Side chains at the interface of a minibinder and a GerMN domain

How does a small protein grip a surface where oily side chains, glycines in helices and polar loops lie side by side? That is the problem posed by this site on a GerMN domain-containing protein. The structures and binding effects described here are all computer predictions, not measurements.

The target sequence: MAQLGVLLQVPGGRQEMQRKLNADLTVNNQSIELNPFAQEFLARTVLGGISSLRGAENIRDLELYVERGDVKLVVNGEELPLTPFPRDIITSTIVGLVSSLKGVGKIDSLKISISAQ

The starting binder, 72 residues with a leading loop and two helices: DPANFFDPGLSAEQNWRELLRLIERLIANLERFRAGTGEEDARRLAQAFIDVLEIAREIVEEQVEIARIAEQ

Here is the predicted structure of the unmutated complex.
């Protein structure tokens, strides 16, 4: 089984500085253990999108909270304010991704914590 | 059991195709968001998600083909 991070590496290139990512998922206040491929997919997708936001250019620690359309984003210990359209984009994308995981039922709230080296 | 995108009751090809469908659905929705806003930050966010998912799509398409060939 291939990990997404491994598949994205450039063979023979100078990629020793590629970031290692860890992601923790909580759904409805219950911690969800993730298969390694699912963890990599989730971490890379969330980090890749969020890193485009002003104030999120050098993420070391990311906490994302989504509850019924409300979005709170904490980057490197500081809350990053969001306007309505970015909140909708984040909600739709992340809930869509997380809801496709087998064993995850109805989502009332979710929290994703990503640490990047 | 750890949460996974894959269903052990499906073949490898079927599982990769389901993940591909998920990726395509996410991209299509993000494209609609991008088209529906003039807000630069929102368009850039949607595009960043699309860019990551396009890379994932290419990888998963290759896995679908590998699994399809292995099942012949």
């Amino acid at each position: 089984m291939a990990q997404l991070g491994v598949l994205l590496q450039v063979p023979g290139g100078r990629q020793e500085m590629q970031r290692k990512l860890n992601a923790d998922l909580t759904v409805n206040n219950q911690s969800i253990e993730l298969n390694p491929f699912a963890q990599e997919f989730l971490a890379r997708t969330v980090l890749g999108g969020i890193s485009s936001l002003r104030g999120a250019e050098n993420i070391r620690d990311l906490e994302l909270y989504v509850e019924r359309g409300d979005v709170k984003l904490v980057v490197n210990g500081e809350e990053l304010p969001l306007t309505p359209f970015p909140r909708d984009i984040i909600t739709s994308t992340i809930v869509g991704l997380v809801s496709s995981l087998k064993g995850v039922g109805k989502i009332d709230s979710l929290k994703i914590s990503i640490s990047a080296q | 059991d750890p949460a996974n995108f894959f269903d052990p009751g499906l073949s490898a090809e079927q599982n990769w195709r389901e993940l591909l469908r998920l990726i395509e659905r996410l991209i299509a929705n993000l494209e609609r968001f991008r088209a529906g806003t003039g807000e630069e930050d929102a368009r850039r966010l949607a595009q960043a998600f699309i860019d990551v998912l396009e890379i994932a799509r290419e990888i998963v398409e290759e896995q679908v083909e590998i699994a399809r060939i292995a099942e012949q």

Each step makes one or more replacements in the reference, the best binder so far, and is compared with it.

Binder L53, on the second helix, rests against target F41. What is the verdict on L53F: tighter, looser or the same? Tighter, by prediction, and this becomes the reference. The ring keeps target F41 and also reaches T45 and T93, probably filling space that leucine leaves open.

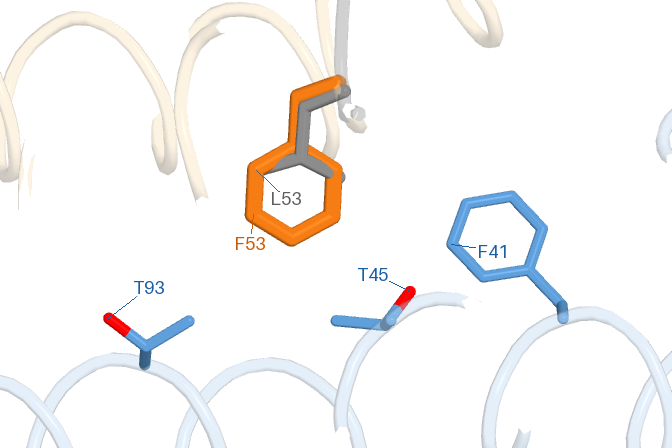
L53F, with the old side chain in gray, the new one in orange, and target F41, T45 and T93 in blue. The close-ups each come from a single predicted structure, whose polar contacts are dashed; a bond that most other predictions lack is treated as absent in the text.

Binder E39, between the helices, hydrogen-bonds to target T83, while binder D41 forms a salt bridge with target R54. Is E39D/D41E tolerated without loss of affinity? Yes, predicted affinity is about unchanged, and the reference stays. Both polar links go, and E41 lies against target L53, which suggests that these links add little net stability.

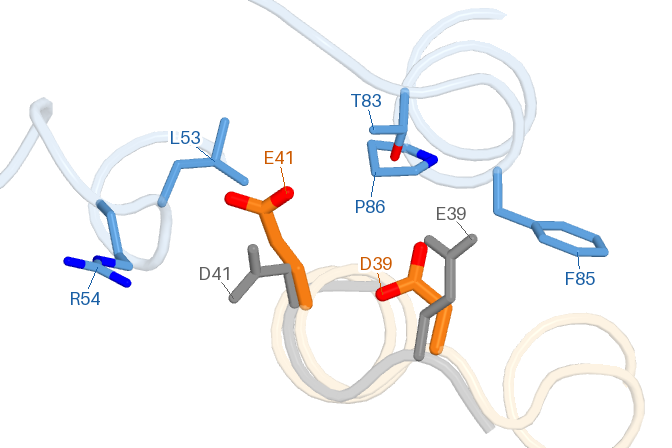
E39D/D41E with target L53, R54, T83, F85 and P86.

Binder F53 sits among target F41, T45 and T93. I'm curious: does F53W hold the target more firmly? No, far less firmly in the model, so phenylalanine stays. Tryptophan trades target T93 for L97, and binder L45 and F49 lose their contacts with target G49 and T45, respectively. The larger ring probably pushes its helix out of place.

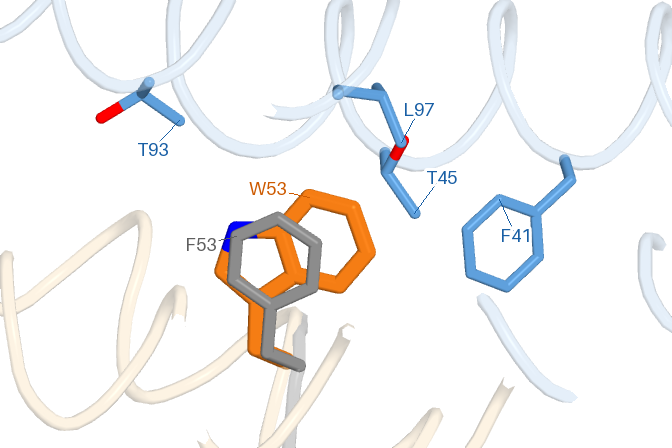
F53W with target F41, T45, T93 and L97.

On the first helix, binder F33 lies against target D88, I89 and S92, while binder A35 has no lasting contact. What does F33Q/A35G do to affinity? It raises predicted affinity, and both replacements join the reference. Glutamine keeps target I89 and hydrogen-bonds to S92, while G35 remains out of contact. A polar side chain may suit this edge, but neither replacement can be credited alone.

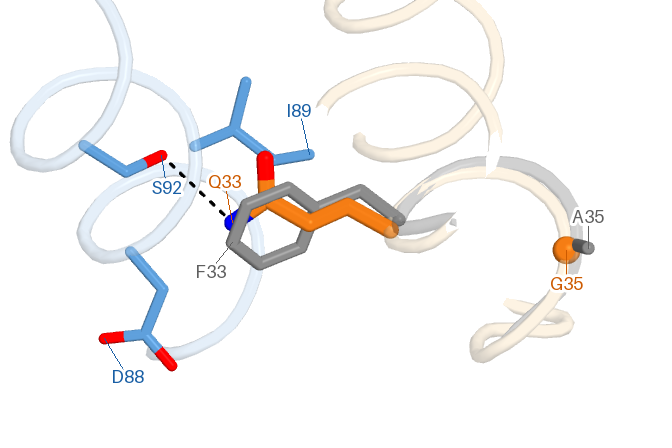
F33Q/A35G with target D88, I89 and S92.

Binder A48 and V52 face target G49 and G48, respectively. Would dropping A48S/V52T mean missing a better binder? No, it is expected to bind about the same, and it is set aside. Serine hydrogen-bonds to the backbone of those glycines, and threonine touches target T45 and G48. The new bonds may only repay the cost of taking hydroxyl groups out of water.

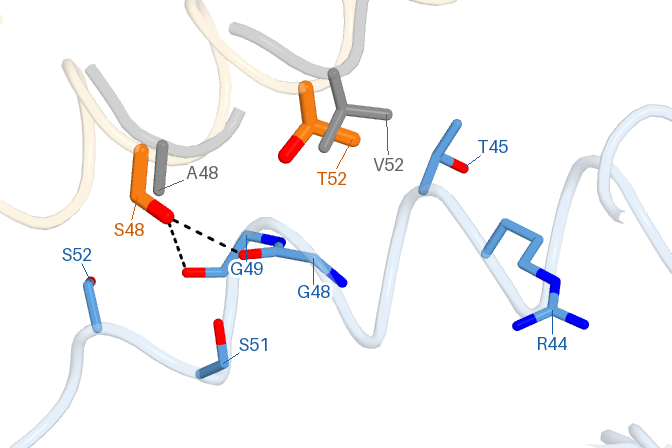
A48S/V52T with target T45, G48, G49 and their neighbours.

Binder E39 bonds to target T83, and binder Q63, late in the second helix, grazes target A2. Is E39D/Q63M harmful or helpful to the complex? Neither, by prediction, so the reference stands. Aspartate keeps the bond and adds target F85, while methionine finds no steady partner. Either acid seems to serve in this loop.

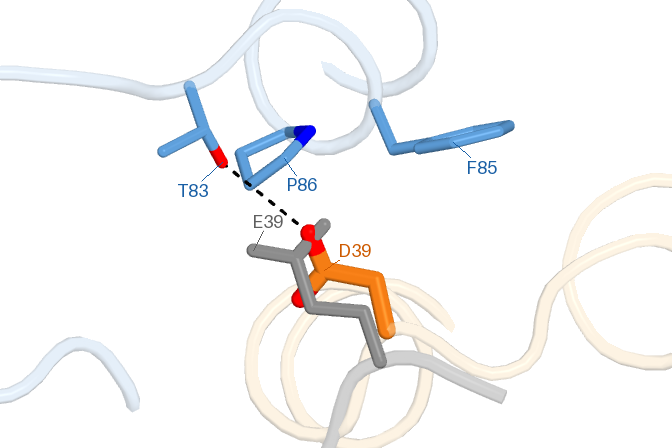
E39D with target T83, F85 and P86.

Binder Q33 touches target I89 and hydrogen-bonds to S92. Is binding with Q33Y tighter, looser or the same? About the same in the model, and glutamine stays. Tyrosine leans on target D88 and I89 without the hydrogen bond, so that bond appears replaceable.

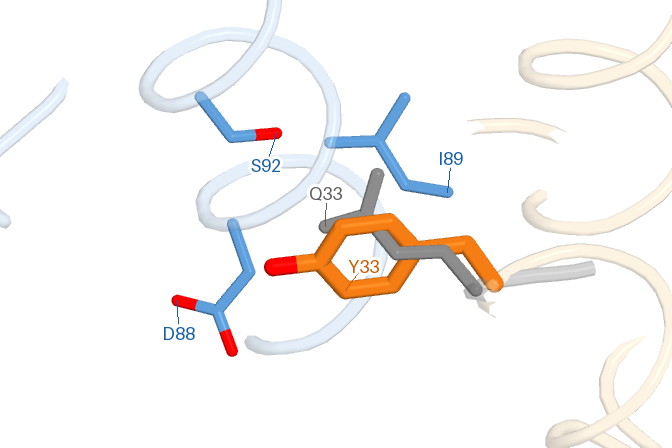
Q33Y with target D88, I89 and S92.

Binder L45 nestles among target G49, L53, P86, I89 and I90. Is L45K tolerated? No, much of the predicted affinity is lost, and leucine stays. Lysine keeps only target L53 and P86, and the bond from binder E39 to target T83 disappears. This oily hollow probably offers a charged group nothing in exchange for its water.

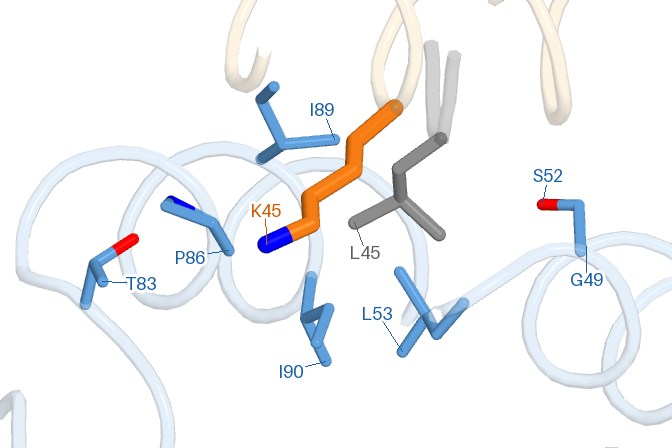
L45K with target G49, L53, P86, I89 and I90.

In the leading loop, binder N4 hydrogen-bonds to target N35 and pairs with the backbone of K102. Might N4D leave the target more firmly bound? No, less firmly by prediction, and it is not kept. Aspartate retains the backbone pairing and still touches target N35, but no longer bonds to it. That bond also vanishes in some neutral steps, so the added charge, perhaps repelled by target E33, may be part of the cost.

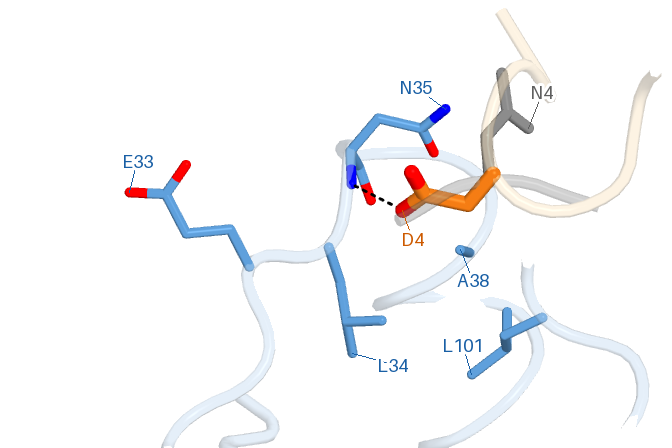
N4D with target E33, L34 and N35.

Binder F5 reaches from the same loop into target F37, A38, F41, L97, S100 and L101. Can you tell me what F5D does to affinity? It lowers computed affinity sharply, so phenylalanine stays. Aspartate touches only target L101 and K102, bonding to the latter's backbone, and binder P2 loses its hold on target E33 to N35. The ring likely both fills a hydrophobic pocket and anchors the loop.

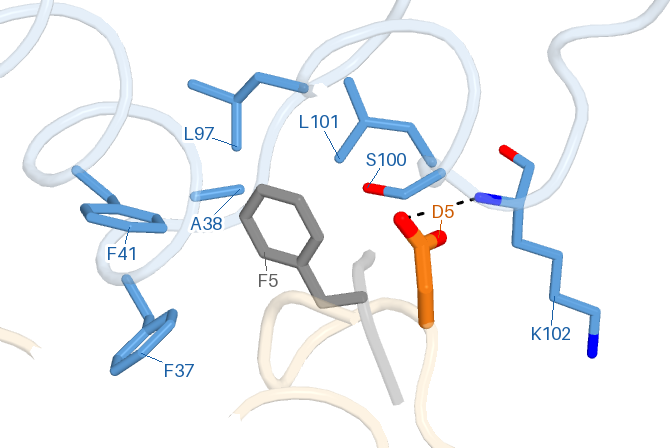
F5D with target F37, A38, F41, L97, S100, L101 and K102.

Binder A56 touches target F41. If I leave A56V off the panel, do I miss a better binder? No, predicted binding is about level, and alanine stays. Valine keeps target F41 and adds L4, so there seems to be room here but little reward for filling it.

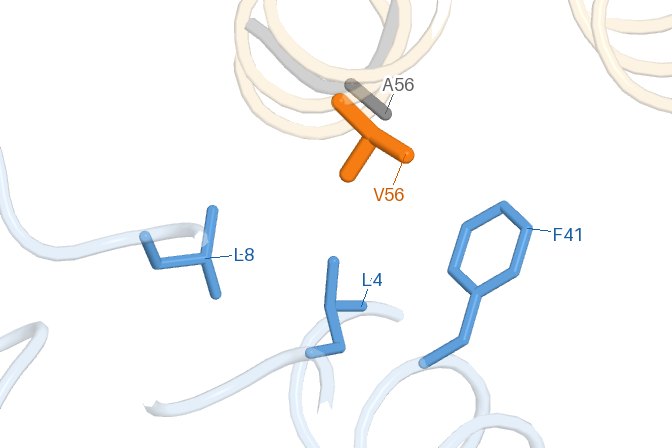
A56V with target L4, L8 and F41.

Binder P2 lies along target E33, L34 and N35. Does P2A harm or help the complex? It is roughly neutral in the model and is not adopted. Alanine touches the same residues, suggesting that proline's rigid ring is dispensable.

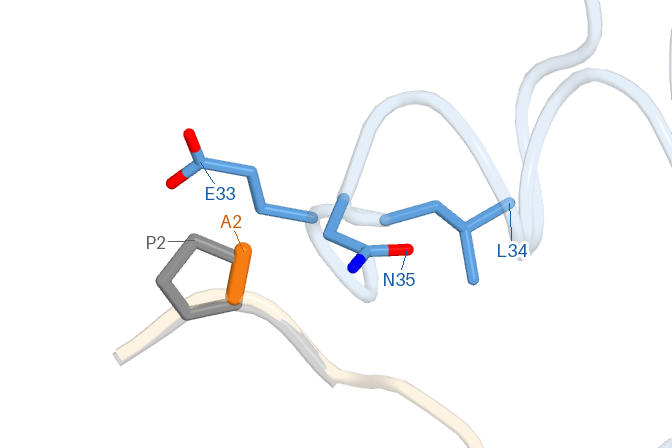
P2A with target E33, L34 and N35.

Binder A3 pairs backbone to backbone with target E33 and N35, and binder A48 sits against target G49. What is the verdict on A3L/A48I? Far looser, by prediction, so both alanines stay. Leucine preserves the pairing and adds target I32. Isoleucine meets target S52 instead of G49, and binder V52 parts from target G48. Bulk opposite the glycines may wedge the helices apart, though this step cannot separate the two replacements.

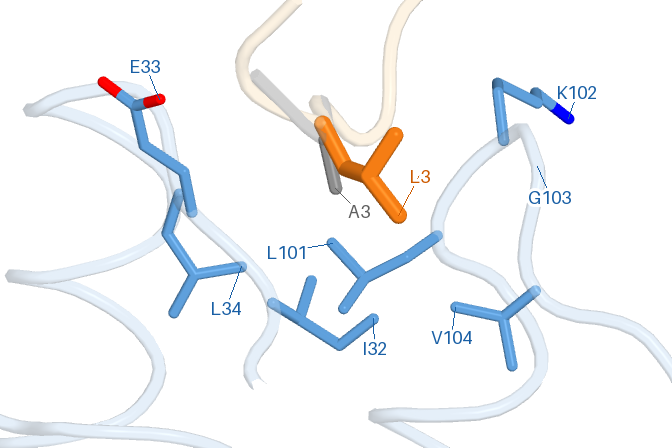
A3L with target I32, E33, L34, L101 and K102.

Binder L30 only brushes target I89 and T93, as binder Q63 does target A2. Is L30V/Q63F tolerated? Yes, with expected affinity about unchanged, and the reference stands. Valine settles against target T93 and phenylalanine against L7, while binder N4 loses its bond to target N35. These small changes may cancel.

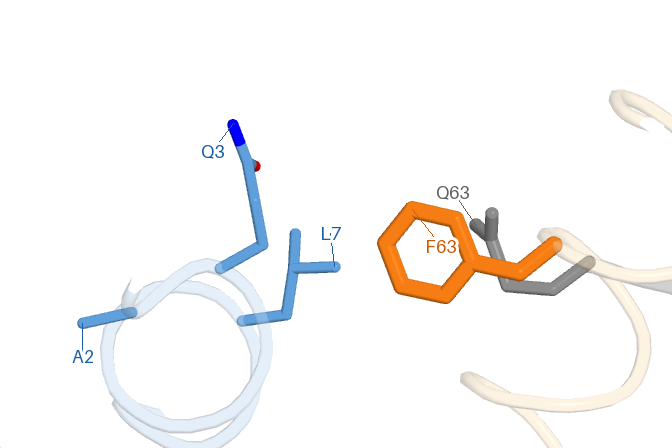
Q63F with target A2, Q3 and L7.

Binder L45 fills the hollow by target P86, I89 and I90, and binder I59 meets target L4, L7 and L8. I wonder, does L45R/I59F grip more firmly than the reference? No, the modelled grip is far weaker, and the pair is discarded. Arginine scarcely engages the hollow, F59 spreads over target A2, Q3, L4, L7 and F37, and binder F53 loses target F41. Given L45K, the charge is the likelier cause, although I59F is not tested alone.

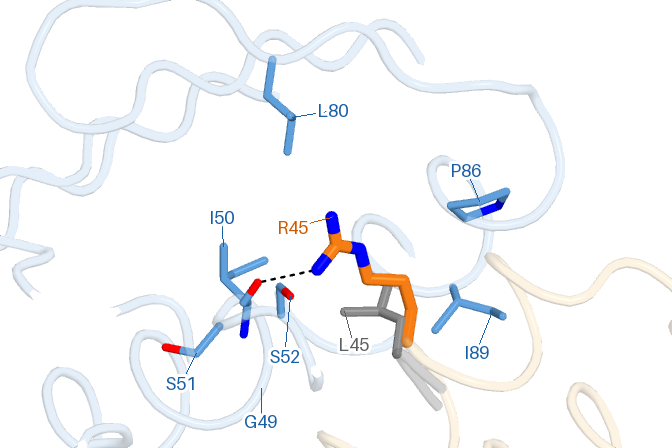
L45R with target G49, I50, S52, P86 and I89.

Binder L26, on the first helix, covers target G96. What does L26F do to affinity? It leaves predicted affinity about where it is, and leucine stays. The ring adds target L97, but binder N29 loses its hydrogen bond to target S92, possibly an even trade.

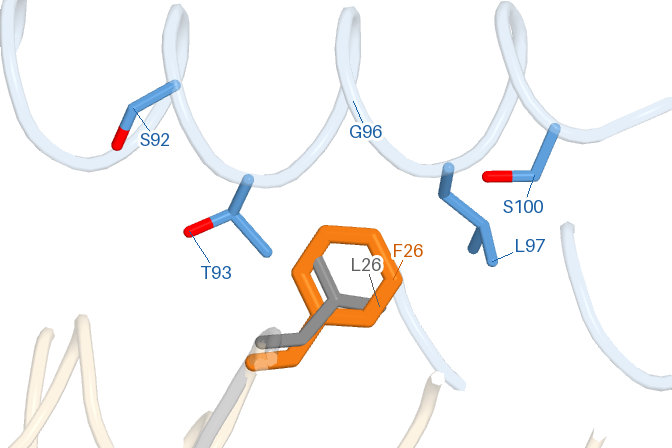
L26F with target S92, T93, G96, L97 and S100.

Binder G36 skims target F85 at the end of the first helix, and binder E39 bonds to target T83. Would skipping G36K/E39D cost me a better binder? No, computed binding is much the same, and neither is kept. Lysine makes no lasting contact and probably faces water, while aspartate again bonds to target T83 and touches F85.

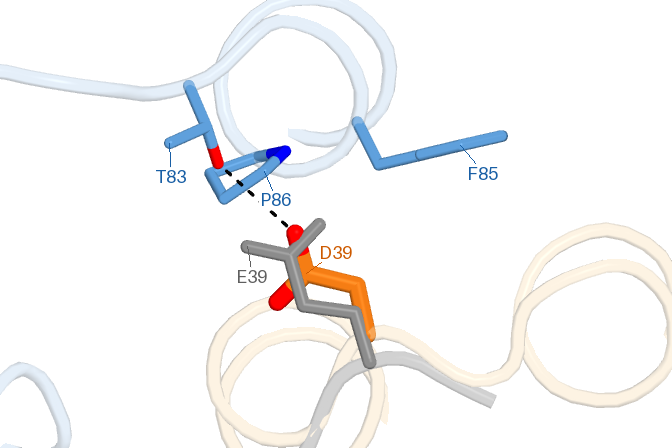
E39D with target T83, F85 and P86.

Binder Q33 still rests on target I89 and bonds to S92. Is Q33H harmful or helpful? Neither, by prediction, so the reference is unchanged. Histidine keeps both interactions and adds target D88. With glutamine, tyrosine and histidine faring alike, this edge appears permissive.

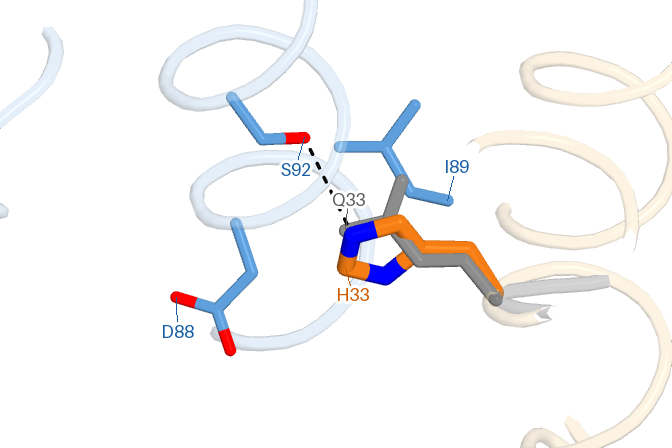
Q33H with target D88, I89 and S92.

The best design overall carries F33Q/A35G/L53F. It is predicted to bind far better than the start, with a confidently modelled interface.

Its sequence: DPANFFDPGLSAEQNWRELLRLIERLIANLERQRGGTGEEDARRLAQAFIDVFEIAREIVEEQVEIARIAEQ

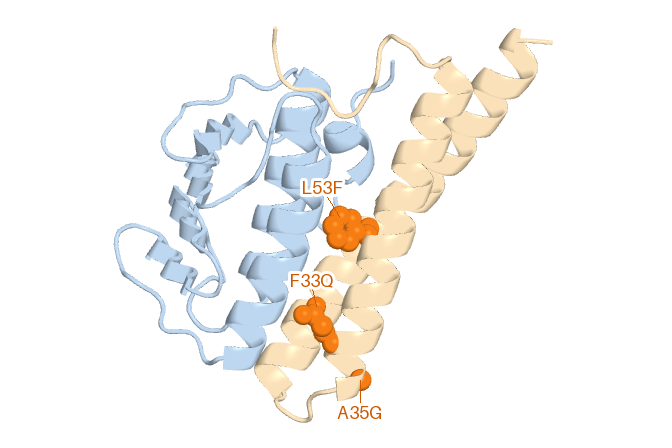
The whole final complex, with the target in pale blue, the binder in pale orange and the side chains that differ from the start as orange spheres.

So what does this target want from a binder? The predictions favor hydrophobic side chains of fitting size at three binder positions: phenylalanine at 5 for the pocket by target F37, F41 and L97; leucine at 45 for the hollow by target P86, I89 and I90; and phenylalanine at 53, ahead of both leucine and tryptophan, to span target F41, T45 and T93. They also favor asparagine over aspartate at binder position 4, and glutamine, tyrosine or histidine at 33 together with glycine at 35. A small residue at 48, opposite the target's glycines, is probably wise.

Binder positions 2, 26, 30, 36, 39, 41, 52, 56 and 63 accept the replacements tried with little predicted change, even when contacts are added. What the predictions warn against is charge at 5 or 45, an oversized ring at 53 and, less certainly, bulk at 48.